The target is a copper chaperone from Chloroflexota.

Target sequence: MQKTFTIPTISCNHCLMSIKRELKFVDGVDYIDGHVEAKTVLVSYTSDAALDQARAALAEAGYAPTN

Starting antibody Fv, numbered sequentially along each chain: VH: EVQLVESGGGLVQPGGSLRLSCAASEFILSKRPMSWVRQAPGKGLEWVSVIRPTGSADYADSVKGRFTISRDNSKNTLYLQMNSLRAEDTGVYYCARLLVSALDYWGQGTLVTVSS VL: DIQMTQSPSSLSASVGDRVTITCQASQDIDDDLNWYQQKPGKAPKLLIFDATRLQTGVPSRFSASGSGTDFTFTISSLQPEDIATYYCHQDEDKAGTFGQGTRLEIK

All structures and outcomes described here were predicted by computer, and none was measured.

## Round 1: S101V and D91E

The first round combined heavy-chain S101V with light-chain D91E. S101 had rested against target R21 and hydrogen-bonded to its backbone, while D91 made a backbone hydrogen bond with target K24. Predicted binding strength was lower than for the incumbent, the best design so far and at this point the starting antibody. No reliable pose emerged. Losing the serine hydroxyl may have hurt, but the two swaps could not be judged separately.

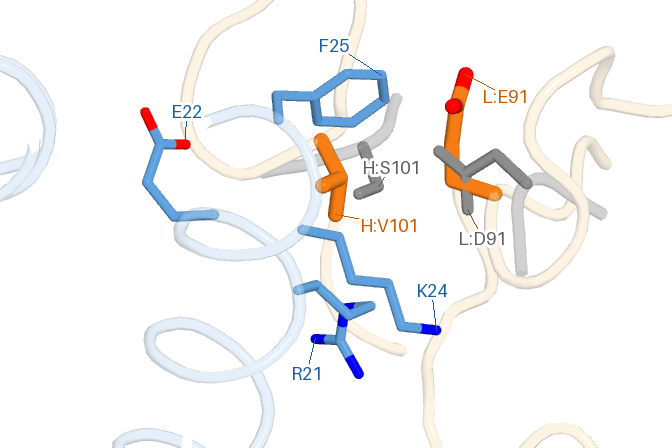
Heavy-chain S101V and light-chain D91E near target R21, E22, K24 and F25, with old side chains gray, new ones orange and target residues blue. Only one of the repeated predictions is pictured each time, with dashes for its possible hydrogen bonds; the discussion ignores those that don't recur across predictions.

## Round 2: T54K

Heavy-chain T54K, in CDR-H2, replaced a threonine that touched target D27 and hydrogen-bonded to it. The computed call was that binding went down, and the complex could not be placed with confidence. Although lysine complements aspartate in charge, its long side chain was probably a poor substitute for a close-range hydroxyl.

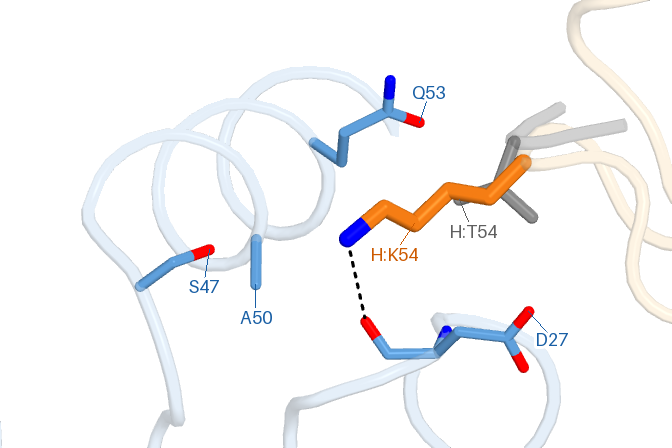
Heavy-chain T54K with target D27, S47, A50 and Q53.

## Round 3: P33W

Heavy-chain P33W changed a CDR-H1 proline that lay against target F25. Predicted binding moved downward, and the binding geometry became uncertain. Tryptophan may have been too large for the space, and the loop also lost proline's rigidity.

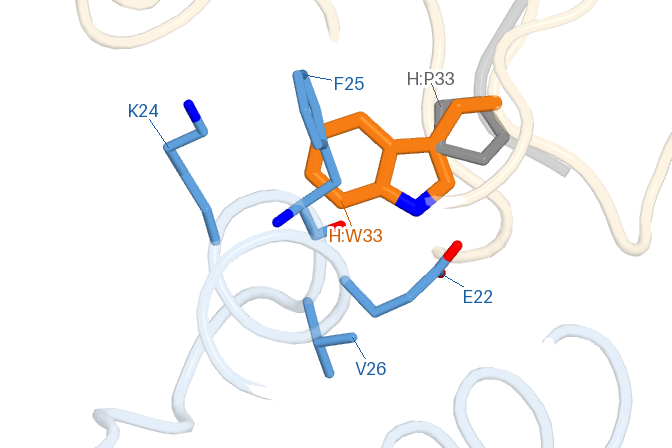
Heavy-chain P33W, overlaid on the earlier pose, with target E22, K24, F25 and V26.

## Round 4: R32Q

Heavy-chain R32Q removed an arginine that formed a salt bridge with target E22 and leaned on target E60. The variant was predicted to underperform the incumbent and had no dependable pose. Glutamine can hydrogen-bond, but this acidic patch probably called for a positive charge.

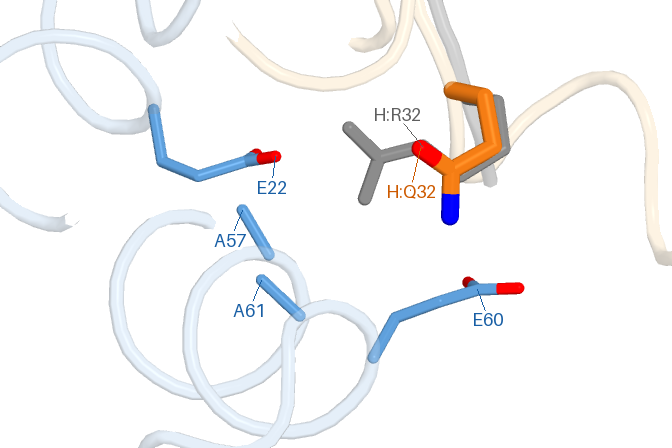
Heavy-chain R32Q, overlaid on the earlier pose, with target E22, A57, E60 and A61.

## Round 5: D91N

Light-chain D91N altered the CDR-L3 residue that made a backbone hydrogen bond with target K24. The swap improved predicted affinity, and the variant became the incumbent. N91 kept that bond, while heavy-chain S101 lost its bond to the backbone of target R21. The contacts did not explain the gain, though shedding a charge that formed no salt bridge may have made the residue easier to bury.

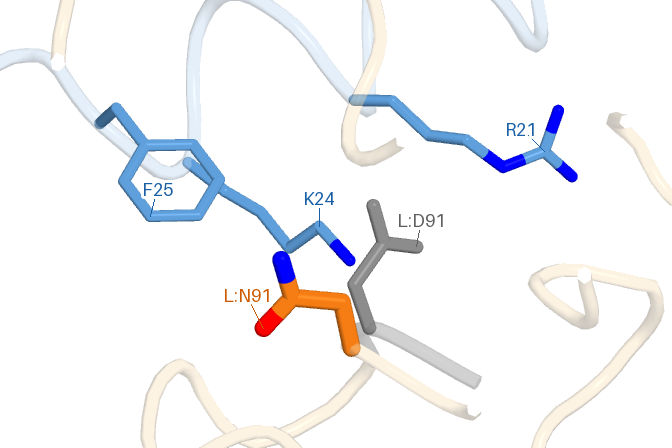
Light-chain D91N with target R21, K24 and F25.

## Round 6: L98Y

Heavy-chain L98Y, in CDR-H3, replaced a leucine nestled against target F25. Binding strength was predicted to be far lower than for the incumbent, with no trustworthy arrangement of the complex. Aromatic rings often pair well, but a bigger, stiffer side chain with a polar tip probably did not fit here.

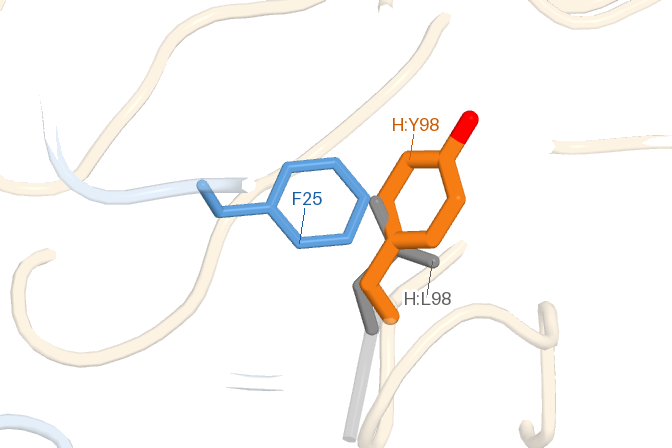
Heavy-chain L98Y with target F25.

## Round 7: D32Y

Light-chain D32Y changed a CDR-L1 aspartate that sat against target R21 and formed salt bridges with both R21 and target K24. The modelled verdict was that binding fell sharply, and the pose was left unresolved. Tyrosine likely deprived these basic residues of their countercharge while crowding them.

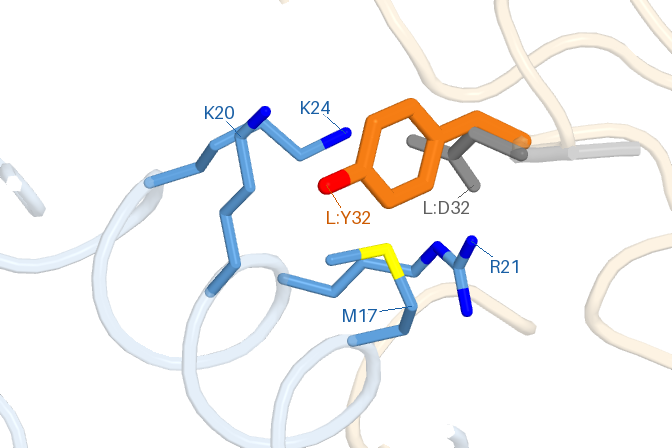
Light-chain D32Y, overlaid on the earlier pose, with target M17, K20, R21 and K24.

## Round 8: R32E

Heavy-chain R32E reversed the charge on the arginine beside target E22 and E60. Predicted binding went steeply downward, and no convincing pose was found. Repulsion between carboxylates was the likely cause. Together with R32Q, this suggested that removing the positive charge was costly and reversing it more so.

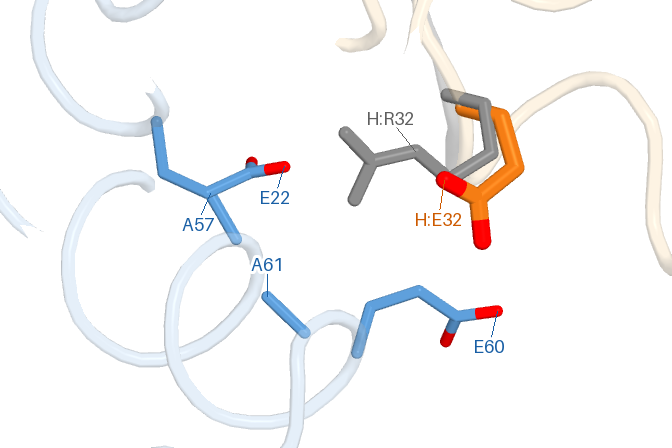
Heavy-chain R32E, overlaid on the earlier pose, with target E22, A57, E60 and A61.

## Round 9: S101N

Heavy-chain S101N replaced the CDR-H3 serine, which in the incumbent touched target R21 and hydrogen-bonded to target K24. This variant was predicted to underperform the incumbent by a wide margin, and its placement was unreliable. Asparagine is also polar, so the likelier problem was size, as it may have been for valine in round 1.

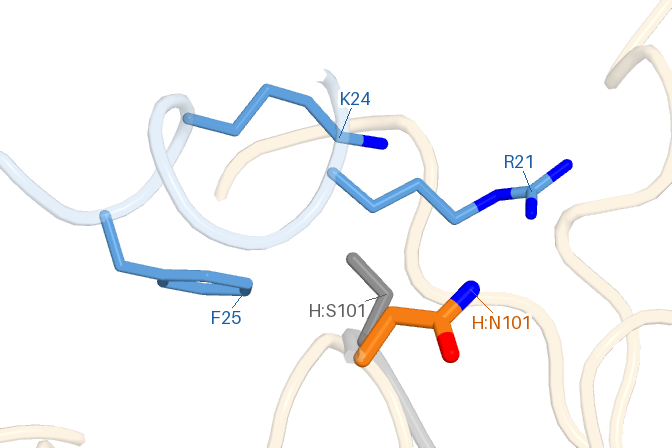
Heavy-chain S101N with target R21, K24 and F25.

## Round 10: P53G

Heavy-chain P53G removed a CDR-H2 proline that only grazed target F25. Predicted affinity was reduced. The glycine made just a glancing contact with target Q53. With so little direct contact at stake, the proline's value may have lain in holding the loop's shape.

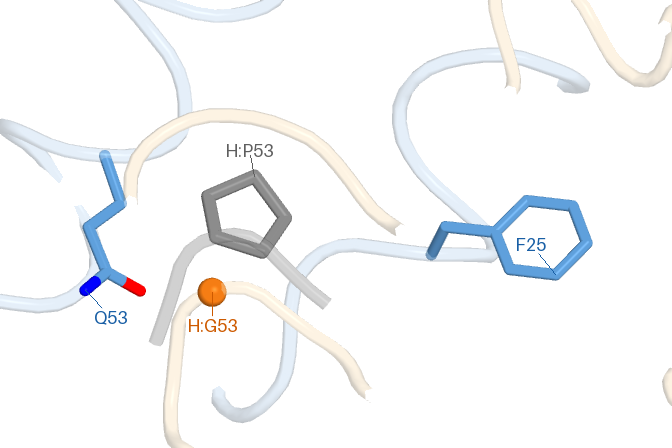
Heavy-chain P53G with target F25 and Q53.

## Round 11: T54S

Heavy-chain T54S trimmed a methyl group from the threonine that touched and hydrogen-bonded to target D27. Computed binding strength was higher than for the incumbent, so the swap was kept. Serine preserved both interactions. The contacts offered no clear explanation, though a smaller residue may have let the hydroxyl settle more comfortably.

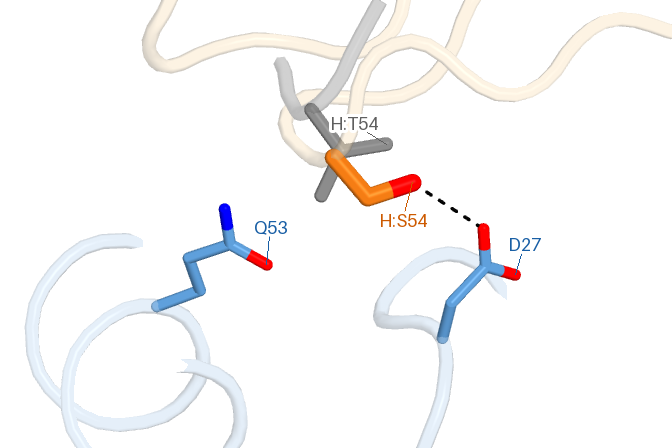
Heavy-chain T54S with target D27 and Q53.

## Round 12: K94R

Light-chain K94R, in CDR-L3, exchanged a lysine that just brushed target F25. The prediction was that binding stayed about flat, and the incumbent remained. R94 found no lasting contact with the target, although light-chain R53 gained a hydrogen bond to target S18. Trading one largely unengaged basic residue for another apparently mattered little.

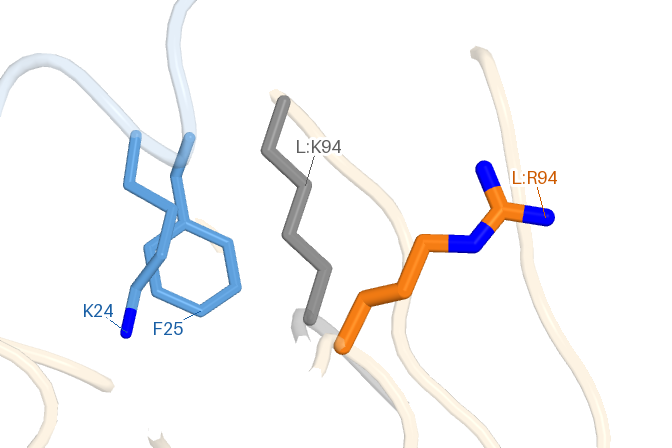
Light-chain K94R with target K24 and F25.

## Round 13: K31R and R52V

Heavy-chain K31R and R52V were introduced together. K31 had only skimmed target E60. R52 lay against target F25, and its original salt bridge with target D27 was already absent in the incumbent. Predicted binding moved upward, and both swaps were carried forward.

R31 remained marginal to E60, and V52 kept the contact with F25. Meanwhile, light-chain K94 gained packing against F25 and a salt bridge with D27. Removing the long arginine may have opened room for that lysine, but neither swap was tested alone.

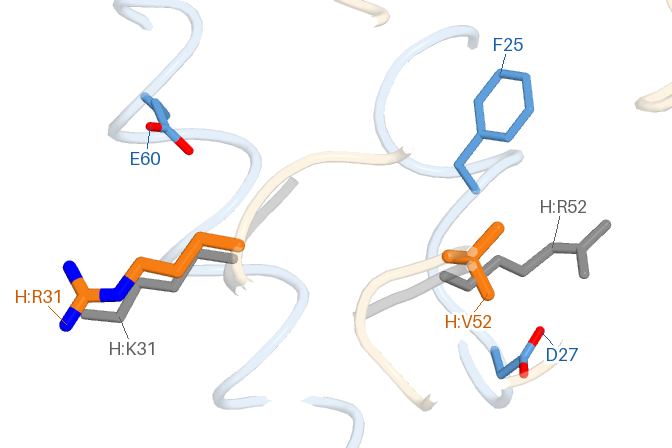
Heavy-chain R52V and K31R with target F25, D27 and E60.

## Round 14: S54T and N91L

Heavy-chain S54T was paired with light-chain N91L. S54 had touched and hydrogen-bonded to target D27, and N91 made a backbone hydrogen bond with target K24. The variant was predicted to bind less well than the incumbent.

T54 kept its hydrogen bond but lost the packing. L91 kept the backbone bond and added contact with target F25, while heavy-chain S101 lost its bond to K24. The result agreed with the earlier preference for serine at heavy-chain 54, leaving the leucine's own effect unknown.

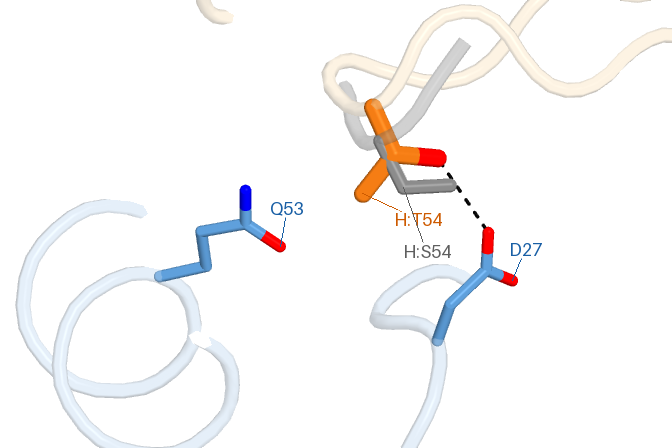
Heavy-chain S54T with target D27 and Q53.

## Round 15: F27L and V100H

Heavy-chain F27L came with heavy-chain V100H. F27 had scarcely reached target E60, whereas V100 rested on target S18 and made a backbone hydrogen bond with target E22. Together the swaps compromised predicted affinity.

L27 had no persistent target contact. H100 kept the backbone bond but lay against target A61 instead of S18. Light-chain D31 gained a hydrogen bond to target H14, and light-chain K94 lost its salt bridge with target D27. The pose may have shifted unfavorably, though either swap could have been responsible.

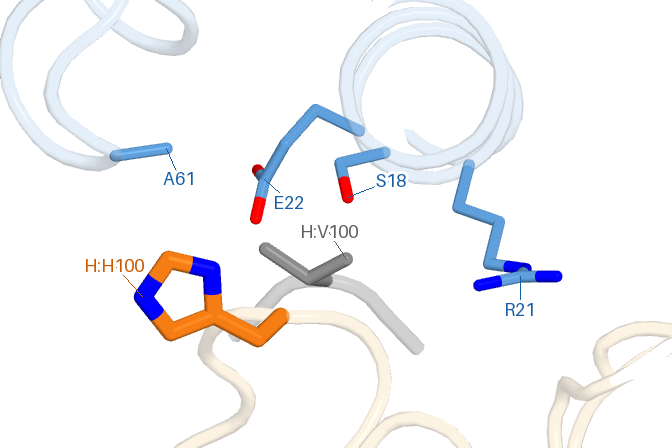
Heavy-chain V100H with target S18, R21, E22 and A61.

## Round 16: S54Y and S101E

Heavy-chain S54Y and S101E enlarged two serines. S54 had touched and hydrogen-bonded to target D27, and S101 had touched target R21 and hydrogen-bonded to target K24. Expected binding strength was far below the incumbent's, and no credible pose was obtained. The blame could not be divided, but both positions had already fared poorly with larger residues. Crowding may have outweighed any attraction between the glutamate and the target's basic side chains.

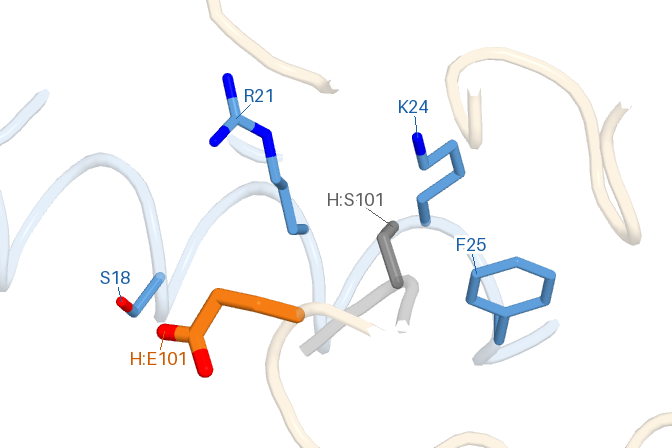
Heavy-chain S101E, overlaid on the earlier pose, with target S18, R21, K24 and F25.

## Round 17: L99H

Heavy-chain L99H replaced a CDR-H3 leucine that rested on target A61. The computed call was that binding declined. Histidine still contacted A61, so the contacts alone did not account for the loss. A polar ring was plausibly a poorer partner than leucine for alanine's methyl group.

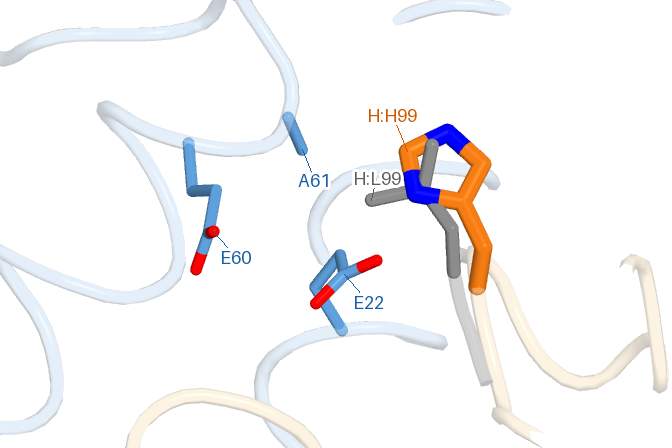
Heavy-chain L99H with target E22, E60 and A61.

## Round 18: K94R

Light-chain K94R was tried again, now on a lysine that lay against target F25 and formed a salt bridge with target D27. Predicted binding moved upward, and the variant became the incumbent.

R94 kept both contacts and added a hydrogen bond to the backbone of target K24. Light-chain E92 gained a salt bridge with K24, while heavy-chain S101 and light-chain N91 lost their hydrogen bonds to it. Arginine's broad guanidinium group can serve several partners at once. The contrast with round 12 suggested that this helped only after the round 13 swaps had brought the position into the interface.

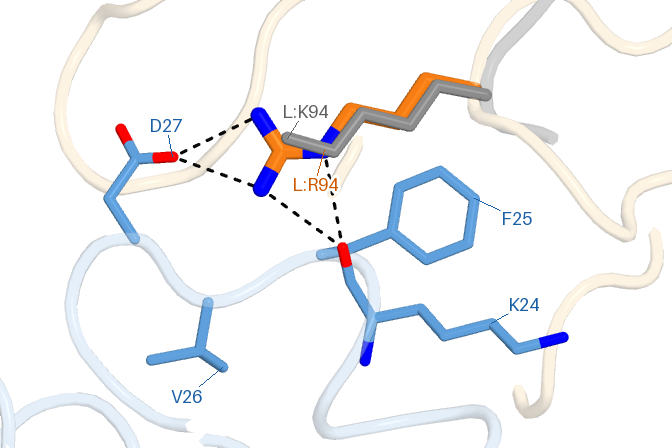
Light-chain K94R with target K24, F25, V26 and D27.

## The resulting design

The best design overall carried heavy-chain K31R, R52V and T54S with light-chain D91N and K94R. It was predicted to bind far better than the starting antibody, with a confidently modelled interface.

Final sequence: VH: EVQLVESGGGLVQPGGSLRLSCAASEFILSRRPMSWVRQAPGKGLEWVSVIVPSGSADYADSVKGRFTISRDNSKNTLYLQMNSLRAEDTGVYYCARLLVSALDYWGQGTLVTVSS VL: DIQMTQSPSSLSASVGDRVTITCQASQDIDDDLNWYQQKPGKAPKLLIFDATRLQTGVPSRFSASGSGTDFTFTISSLQPEDIATYYCHQNEDRAGTFGQGTRLEIK

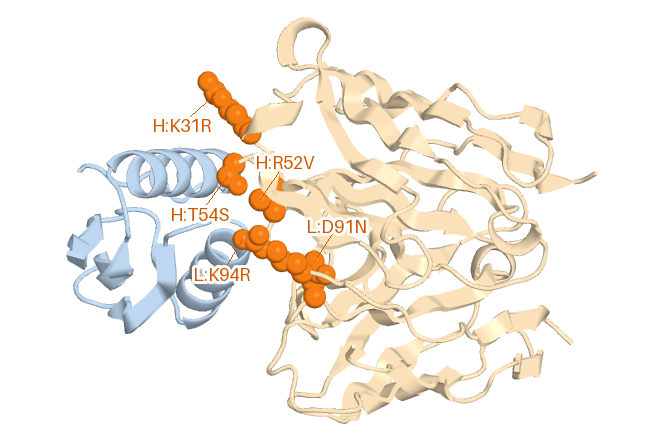
The whole final complex, with the target pale blue, the binder pale orange and side chains that differ from the start as orange spheres.

## What this target wants

The predictions favored matching charges on both sides of the site. Target R21 and K24 were met by light-chain acids, with D32 bridging both, D50 pairing with R21 and E92 with K24. Target E22 and E60 called for the positive charge of heavy-chain R32.

Target F25 was best served by compact nonpolar residues, namely heavy-chain P33, V52 and L98. Nearby, heavy-chain L99 covered target A61, and V100 lay against target S18 and R21. Target D27 took hydrogen bonds from small hydroxyl residues, heavy-chain S54 and S56, and a salt bridge from light-chain R94 once that position was within reach. Neutral asparagine was preferred to aspartate at light-chain 91.

The predictions argued against large aromatics at heavy-chain 33 and 98 or light-chain 32, and against neutralizing or reversing heavy-chain R32. They also disfavored enlarging the serines at heavy-chain 54 and 101, replacing heavy-chain P53 with glycine, and putting histidine at heavy-chain 99.